# Reading an antibody interface on HypC

A lone tyrosine on a helix is the only aromatic residue in this site, which otherwise consists of strands and loops. The target is the hydrogenase expression/formation protein HypC from Sulfolobaceae, and the binder is an antibody Fv.

Target sequence: MEYDPYDIAHVGKIIEIQGEEARVDFNGIIRNVKISLVNAKVGDYVLVHAGYAIKVLNAEEVEEDLKNKLKSLLSD

Starting design: VH: EVQLQQSGAELVRPGSSVKISCKGSGYNFTNGSMNWVKQRPGQGLEWIGQIYFGLGSANYNGKFKGKATLTADKSSSTAYMQLSSLTSEDSAVYFCASYGWKNGEPTSFWGQGTSVTVSS VL: DIVLTQSPASLTVSLGQRATISCRASESVSDDFGSDLHWYQQKPGQPPKLLIYRASNLASGIPARFSGSGSRTDFTLTINPVEADDVATYYCQQGFYRLLTFGGGTKLEIK

Computed backbone of the complex, before any changes:
Amino acid sequence: MEYDPYDIAHVGKIIEIQGEEARVDFNGIIRNVKISLVNAKVGDYVLVHAGYAIKVLNAEEVEEDLKNKLKSLLSD
Amino acid sequence: EVQLQQSGAELVRPGSSVKISCKGSGYNFTNGSMNWVKQRPGQGLEWIGQIYFGLGSANYNGKFKGKATLTADKSSSTAYMQLSSLTSEDSAVYFCASYGWKNGEPTSFWGQGTSVTVSS
Amino acid sequence: DIVLTQSPASLTVSLGQRATISCRASESVSDDFGSDLHWYQQKPGQPPKLLIYRASNLASGIPARFSGSGSRTDFTLTINPVEADDVATYYCQQGFYRLLTFGGGTKLEIK
Repeated sequence: MEYDPYDIAHVGKIIEIQGEEARVDFNGIIRNVKISLVNAKVGDYVLVHAGYAIKVLNAEEVEEDLKNKLKSLLSD
Repeated sequence: EVQLQQSGAELVRPGSSVKISCKGSGYNFTNGSMNWVKQRPGQGLEWIGQIYFGLGSANYNGKFKGKATLTADKSSSTAYMQLSSLTSEDSAVYFCASYGWKNGEPTSFWGQGTSVTVSS
Repeated sequence: DIVLTQSPASLTVSLGQRATISCRASESVSDDFGSDLHWYQQKPGQPPKLLIYRASNLASGIPARFSGSGSRTDFTLTINPVEADDVATYYCQQGFYRLLTFGGGTKLEIK
């Protein structure tokens, strides 16, 4: 499977902001993301789809995303 | 006009420490970062690390862990780098640089450089 | 750590000729959305200046005789035609990973 529609959105941490653009850290890989659709600040975790932050995650959502990523890594 | 103003040249003895500063003006650095770059005479550019003003955390090139300590004062837009246990290998020009963008395009700002000379 | 290998280490060209500088990354610095590979010019006694960002985009205020190309691991800076003002050292730099790296530099001279 080269592409999974459920894996098209990714969670990352905002580390820098200038205007409506942010640099987002996806576990060591840094990408430029547009934040015009959300009210986000440096340090927030965001769900990113197609180069846009679409949701600012709360603590429970961040924790759930980490658990899902870990479960995926442990399955073959 | 964006400026990164670095502190002046340092002449120091082996085994001592030095702390150099980089003050930003003319741009909003509070949500950005400051990078530090080493250049020995006649040599290339070497990335030391970066500090995020908003987070207060820093990332280091492994070669500089234990050598360099990065700090920042968000309210004054000033970043600092302390170099410890100085040897002749630390004699270099040190640049601060901030990478950002304007109107959706990447840009970079560089300080003028701070010369550090370690001599006995 | 990502190693950026530049070649040649130094280059001598005549005025009006084409100069080509290579940067090879030890791992890909590109994905489906682009390359995070940049080119800087540094003249003696000055800080570096951004020439090309994201492999192929000309930075503001930079003459069109500078261009960049490449993707993934292989990148090229081209200066055509070379002018006297281009005597400098040129560096590639990647920001695709949290830990940034520079290439070793290429010194351009005019004969």

All structures and outcomes here are computed from models of the interface, not measured. Numbering runs sequentially along each chain, and binder residues are marked heavy or light. Each step modifies the best design so far, called the reference.

## Step 1. Heavy Gly100→Leu

Heavy Gly100, in CDR-H3, makes no consistent contact with the target. What does adding a side chain do?

Result: The modelled interface improves, and this becomes the reference. The leucine only grazes target Gln18, but heavy Trp101 gains hydrogen bonds to target Gln18 and Glu21, and light Arg98 meets target Ile30. Replacing flexible glycine may help position the loop.

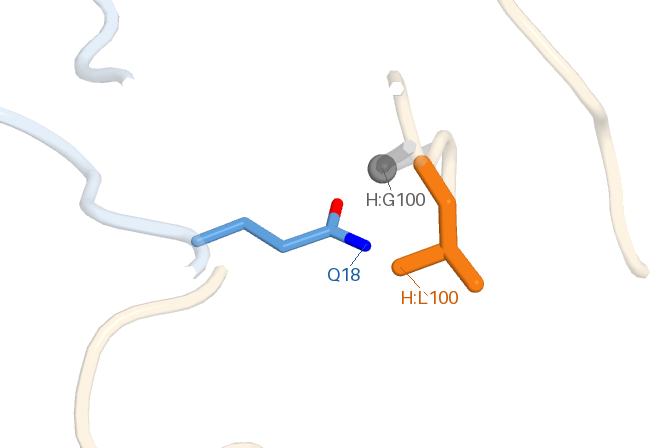
Heavy Gly100→Leu beside target Gln18, with the old side chain gray, the new one orange and the target blue. These views use one predicted model apiece and draw its polar contacts as dashes; only those that persist from model to model count as bonds in the text.

## Step 2. Light Asp31→Arg + Phe33→Val

In CDR-L1, light Asp31 forms a salt bridge with target Arg31, and light Phe33 rests against target Tyr6. Can the loop reverse a charge and give up a ring?

Result: The substitutions are predicted to be strongly deleterious, and the complex cannot be modelled reliably. Arginine facing arginine is a plausible cause, though the valine may contribute.

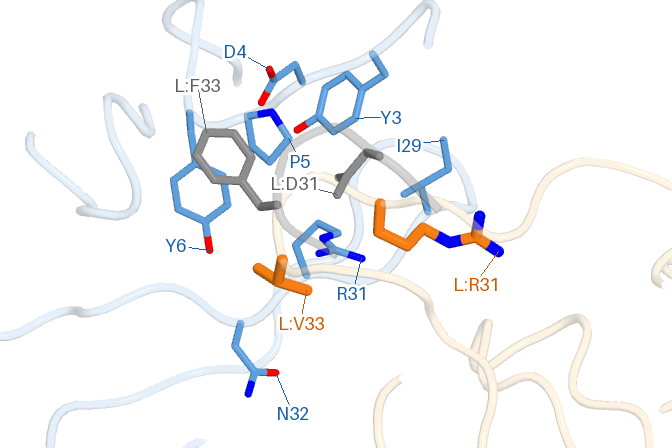
Light Asp31→Arg + Phe33→Val laid onto the earlier pose, near target Tyr6, Ile29 and Arg31.

## Step 3. Heavy Asn103→Asp

Heavy Asn103, in CDR-H3, has no lasting partner on the target. Does a negative charge matter here?

Result: The change is predicted to be neutral, so the reference stays. The aspartate finds no partner either, which probably explains the indifference. A salt bridge from light Asp36 to target Arg31 disappears without evident cost.

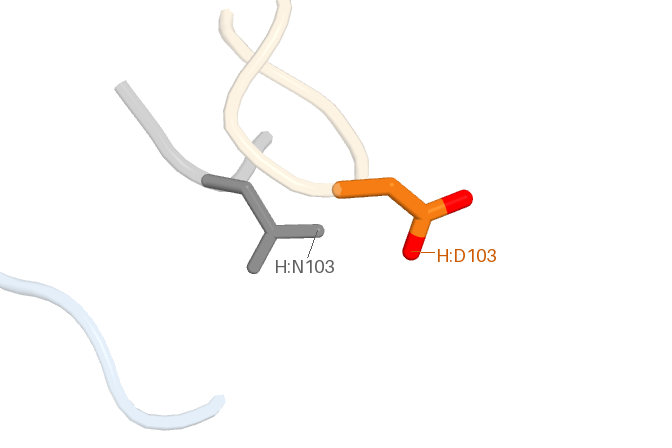
Heavy Asn103→Asp, with the old binder laid onto the new pose and no target residue close enough to draw.

## Step 4. Heavy Asn103→Arg

What if the same unengaged asparagine becomes long and positively charged?

Result: Predicted affinity is essentially unchanged, and the reference stands. Arginine brushes target Glu21 without forming a salt bridge. Opposite charges apparently offer little when they meet so loosely.

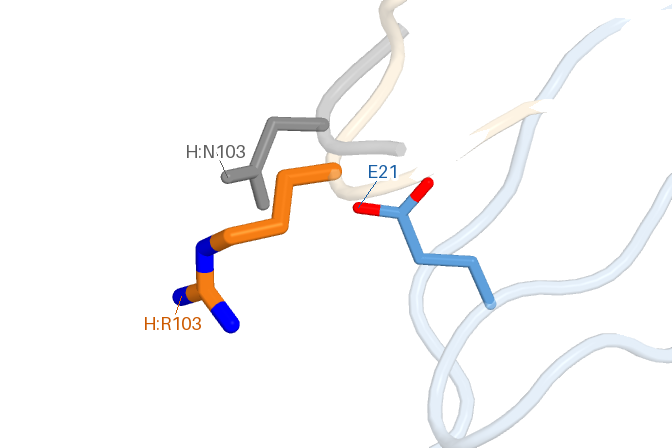
Heavy Asn103→Arg beside target Glu21.

## Step 5. Heavy Tyr52→Asp

Heavy Tyr52, in CDR-H2, lies against target Ile15 and Glu16. How does a short acid fare in its place?

Result: The variant is a far poorer predicted binder, with no dependable placement on the target. Aspartate would remove hydrophobic cover from the isoleucine and bring negative charge near the glutamate, and both are likely costs.

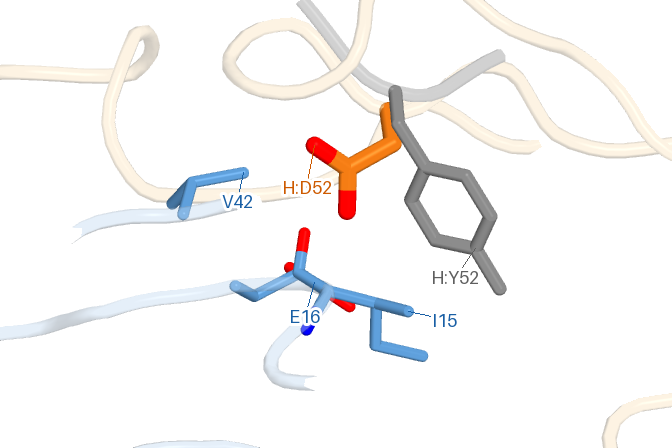
Heavy Tyr52→Asp laid onto the earlier pose, near target Ile15, Glu16 and Val42.

## Step 6. Heavy Gly32→Asp + light Phe33→Tyr + light Tyr97→Pro

Heavy Gly32, in CDR-H1, skims target Glu16. Light Phe33 contacts target Tyr6, and light Tyr97, in CDR-L3, contacts target Ile29. What happens when all three change?

Result: The modelled interface deteriorates sharply, leaving no trustworthy arrangement to inspect. The acid may repel target Glu16, or proline may distort CDR-L3, whose backbone hydrogen-bonds to the target. No single substitution can be blamed.

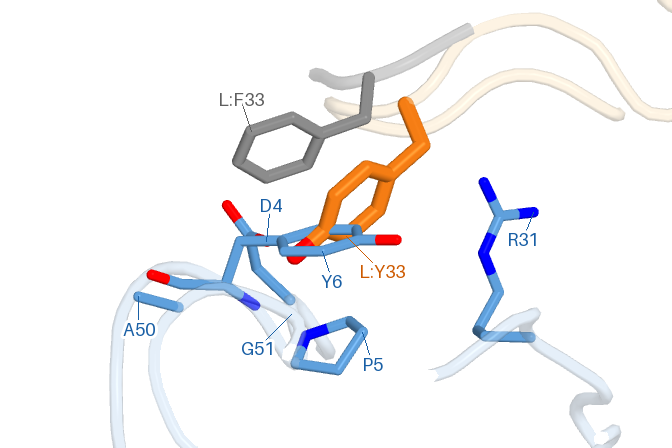
Light Phe33→Tyr laid onto the earlier pose, near target Pro5, Tyr6 and Arg31.

## Step 7. Heavy Ser33→Val + light Phe33→His

Heavy Ser33 holds target Glu16 through side-chain and backbone hydrogen bonds, while light Phe33 leans on target Tyr6. Can valine and histidine stand in?

Result: The pair is predicted to weaken binding greatly, and the binder's position becomes uncertain. Valine has no hydroxyl to offer the glutamate, making it the likelier culprit, although the histidine is not tested separately.

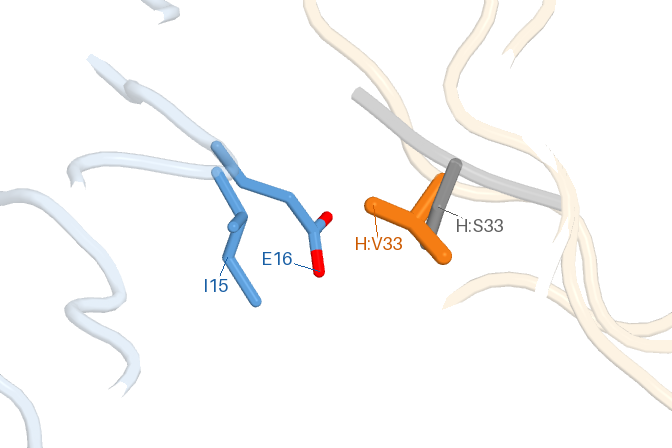
Heavy Ser33→Val laid onto the earlier pose, near target Ile15 and Glu16.

## Step 8. Heavy Tyr52→Leu + Lys102→Trp

Heavy Tyr52 covers target Ile15 and Glu16, and heavy Lys102, in CDR-H3, has no regular contact. What do two hydrophobic replacements bring?

Result: Predicted affinity increases, and both substitutions enter the reference. Leucine keeps the contact with target Ile15, while tryptophan just reaches target Gln18. Heavy Trp101 loses its hydrogen bond to target Glu21, and light Asp36 its bridge to target Arg31.

These contacts do not explain the gain or divide the credit. Together with step 5, they suggest that heavy position 52 needs a hydrophobic surface but not necessarily a ring.

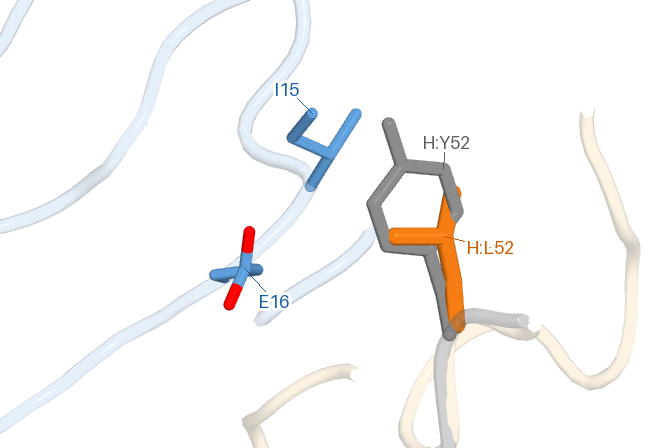
Heavy Tyr52→Leu beside target Ile15 and Glu16.

## Step 9. Heavy Tyr27→Trp

Heavy Tyr27, in CDR-H1, lies against target Gln18 and hydrogen-bonds to it. Does a larger ring make a difference?

Result: The modelled interface is about as good as before, and the reference keeps tyrosine. Tryptophan retains the packing but drops the hydrogen bond, so that bond seems dispensable here.

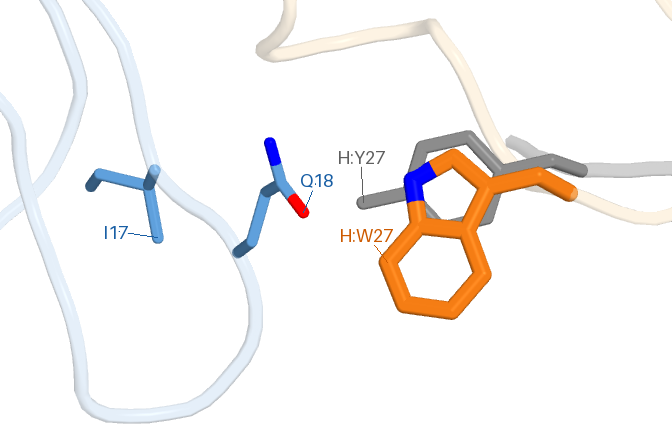
Heavy Tyr27→Trp beside target Ile17 and Gln18.

## Step 10. Light Gly95→Ala + Tyr97→Met

In CDR-L3, the backbone of light Gly95 hydrogen-bonds to target Arg23, and light Tyr97 sits against target Ile29. How do a methyl group and a flexible chain compare?

Result: The pair is predicted to be neutral and is not kept. Alanine preserves the backbone bond, methionine touches target Gly28 and Ile29, and light Asp36 switches its salt bridge from target Arg23 to Arg31. The replacements appear to do equivalent jobs.

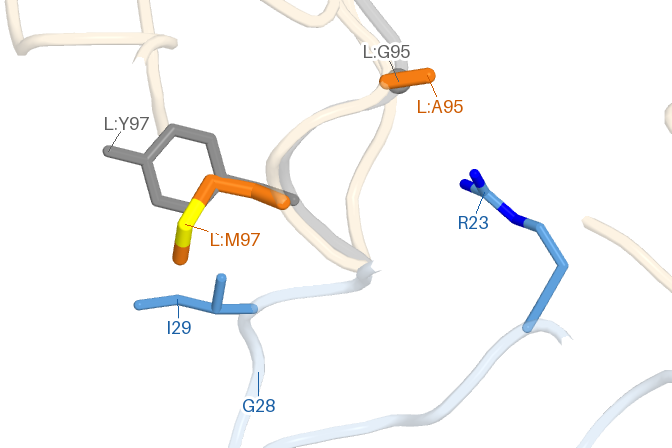
Light Gly95→Ala + Tyr97→Met beside target Arg23, Gly28 and Ile29.

## Step 11. Heavy Tyr27→Trp + heavy Leu100→Pro + light Arg98→Asn

Heavy Tyr27 and Leu100 both touch target Gln18. Light Arg98, in CDR-L3, forms a salt bridge with target Asp25, shares a backbone hydrogen bond with target Gly28 and contacts target Ile30. What follows from replacing them together?

Result: This is a poorer predicted binder. Asparagine keeps only the Ile30 contact, tryptophan grazes target Gln18, and proline grazes target Arg23. CDR-H3 gains contacts along target Glu21 to Arg23, but heavy Trp101 loses its bond to target Gln18, and light Asp36 and Gly95 release target Arg23.

Since the tryptophan alone is neutral, suspicion falls on the lost arginine, the rigid proline or both.

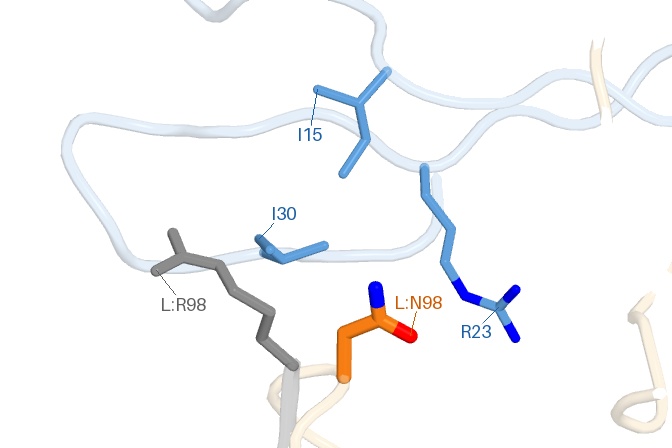
Light Arg98→Asn near target Ile15, Arg23 and Ile30, with the old binder laid onto the new pose.

## Step 12. Light Phe33→Gln

Light Phe33 meets the target's lone site aromatic, Tyr6. What happens with a polar amide instead?

Result: Predicted affinity holds roughly level, and phenylalanine stays. Glutamine leaves the tyrosine and brushes target Arg31 and Gly51, while light Asp36 trades target Arg23 for Arg31. The ring contact seems optional, which points toward the accompanying substitutions in steps 2, 6 and 7.

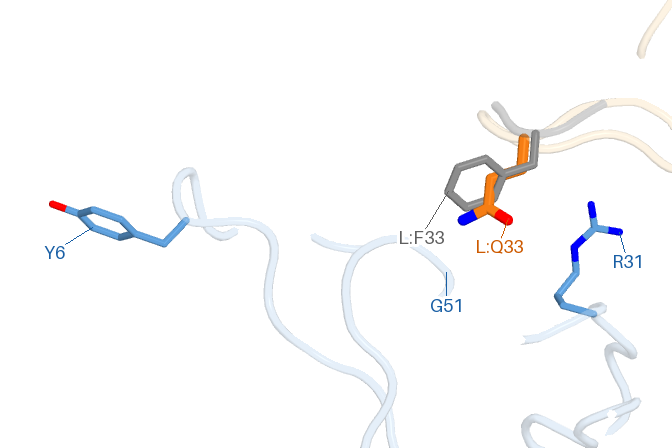
Light Phe33→Gln near target Tyr6, Arg31 and Gly51.

## Step 13. Heavy Gly32→Tyr

Heavy Gly32 makes only glancing contact with target Glu16. What does an aromatic side chain do here?

Result: The modelled interface deteriorates greatly. Tyrosine settles against target Gln18, and heavy Tyr27 loses its own packing there. A broad, rigid ring may crowd its neighbour, though that exchange hardly explains so large a drop.

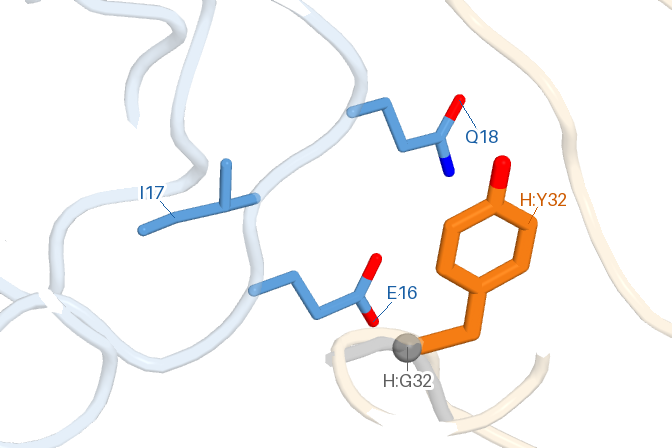
Heavy Gly32→Tyr beside target Glu16, Ile17 and Gln18.

## Step 14. Heavy Asn31→Phe

Heavy Asn31, in CDR-H1, shares a backbone hydrogen bond with target Ile17 and nestles against that residue and target Val42. Does phenylalanine suit these hydrophobic neighbours?

Result: The substitution is predicted to be highly deleterious, and no credible complex emerges. The ring may be too bulky to let the two backbones pair.

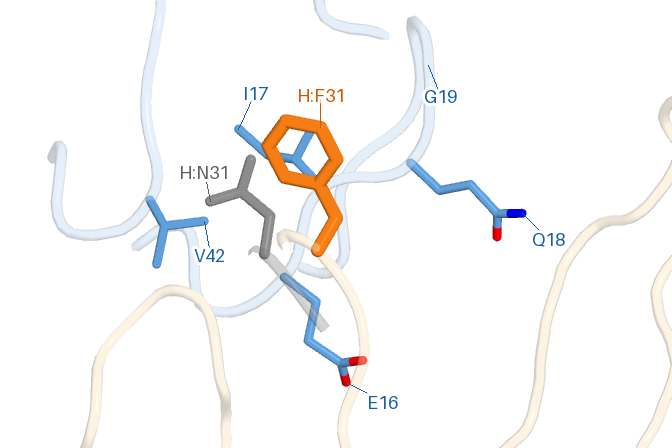
Heavy Asn31→Phe laid onto the earlier pose, near target Ile17, Gln18 and Val42.

## Step 15. Heavy Gly32→Lys + Asn103→Asp + Gly104→Asp

Heavy Gly32 skims target Glu16, while heavy Asn103 and Gly104 have no stable partners. What do three charged side chains change?

Result: The combination is predicted to strengthen binding and becomes the reference. Heavy Lys32 lies along target Ile17 and Gln18, hydrogen-bonding to the isoleucine's backbone and to the glutamine. Heavy Asp103 forms a salt bridge with target Lys34 and hydrogen bonds with target Asn32 and Glu21, despite sharing the glutamate's charge. Heavy Asp104 only grazes target Glu21.

Nearby, heavy Trp101 moves from target Gln18 to Asn32, heavy Trp102 gains target Glu16 and Ile17, and heavy Tyr27 loses its packing against target Gln18. Slender, flexible lysine may fit where tyrosine does not. Because the aspartate at heavy 103 is neutral in step 3, its new contacts probably depend on the altered surroundings, and no substitution earns sole credit.

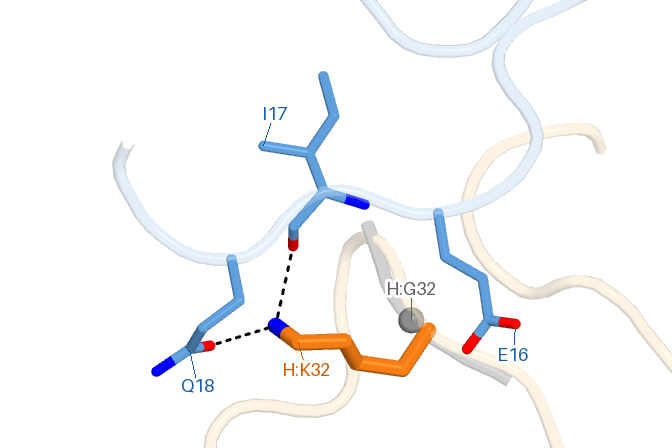
Heavy Gly32→Lys beside target Glu16, Ile17 and Gln18.

## What the predictions favor

The best design comes from step 15 and carries heavy Gly32→Lys + Tyr52→Leu + Gly100→Leu + Lys102→Trp + Asn103→Asp + Gly104→Asp, with the light chain unchanged. It is a far better predicted binder than the start, although its modelled interface carries only moderate confidence.

Final design: VH: EVQLQQSGAELVRPGSSVKISCKGSGYNFTNKSMNWVKQRPGQGLEWIGQILFGLGSANYNGKFKGKATLTADKSSSTAYMQLSSLTSEDSAVYFCASYLWWDDEPTSFWGQGTSVTVSS VL: DIVLTQSPASLTVSLGQRATISCRASESVSDDFGSDLHWYQQKPGQPPKLLIYRASNLASGIPARFSGSGSRTDFTLTINPVEADDVATYYCQQGFYRLLTFGGGTKLEIK

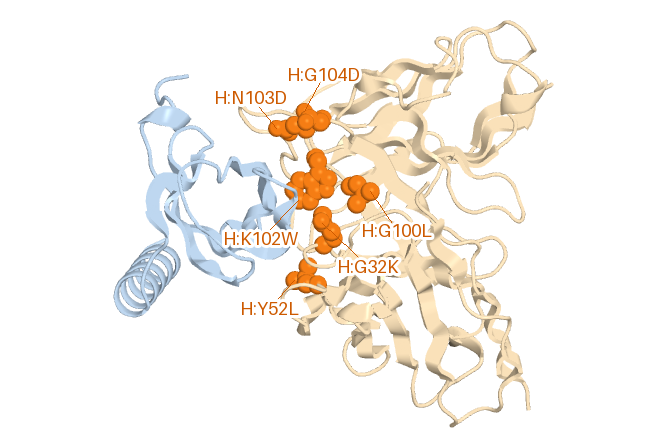
The final complex, with the target pale blue, the binder pale orange and side chains that differ from the start as orange spheres.

Along target Ile15 to Gln18, the predictions favor compact polar residues at heavy 31 and 33, a flexible hydrogen-bond donor at heavy 32 and a hydrophobic residue at heavy 52. In CDR-H3, they favor leucine at heavy 100, in a loop where heavy Trp102 spreads across target Glu16 to Gln18 and Glu21 to Arg23, and heavy Asp103 reaches target Lys34.

On the light chain, the favored designs keep complementary charges: light Asp31 facing target Arg31, and light Arg98 facing target Asp25. They also keep CDR-L3's backbone bonds to target Gly28 and Ile30. Heavy 27 and light 33, 95 and 97 allow some variation.

The models argue against aromatic rings at heavy 31 or 32 and an acid at heavy 52. Less certainly, they discourage removing the heavy Ser33 hydroxyl, breaking those charge pairs or adding proline to either CDR3 loop.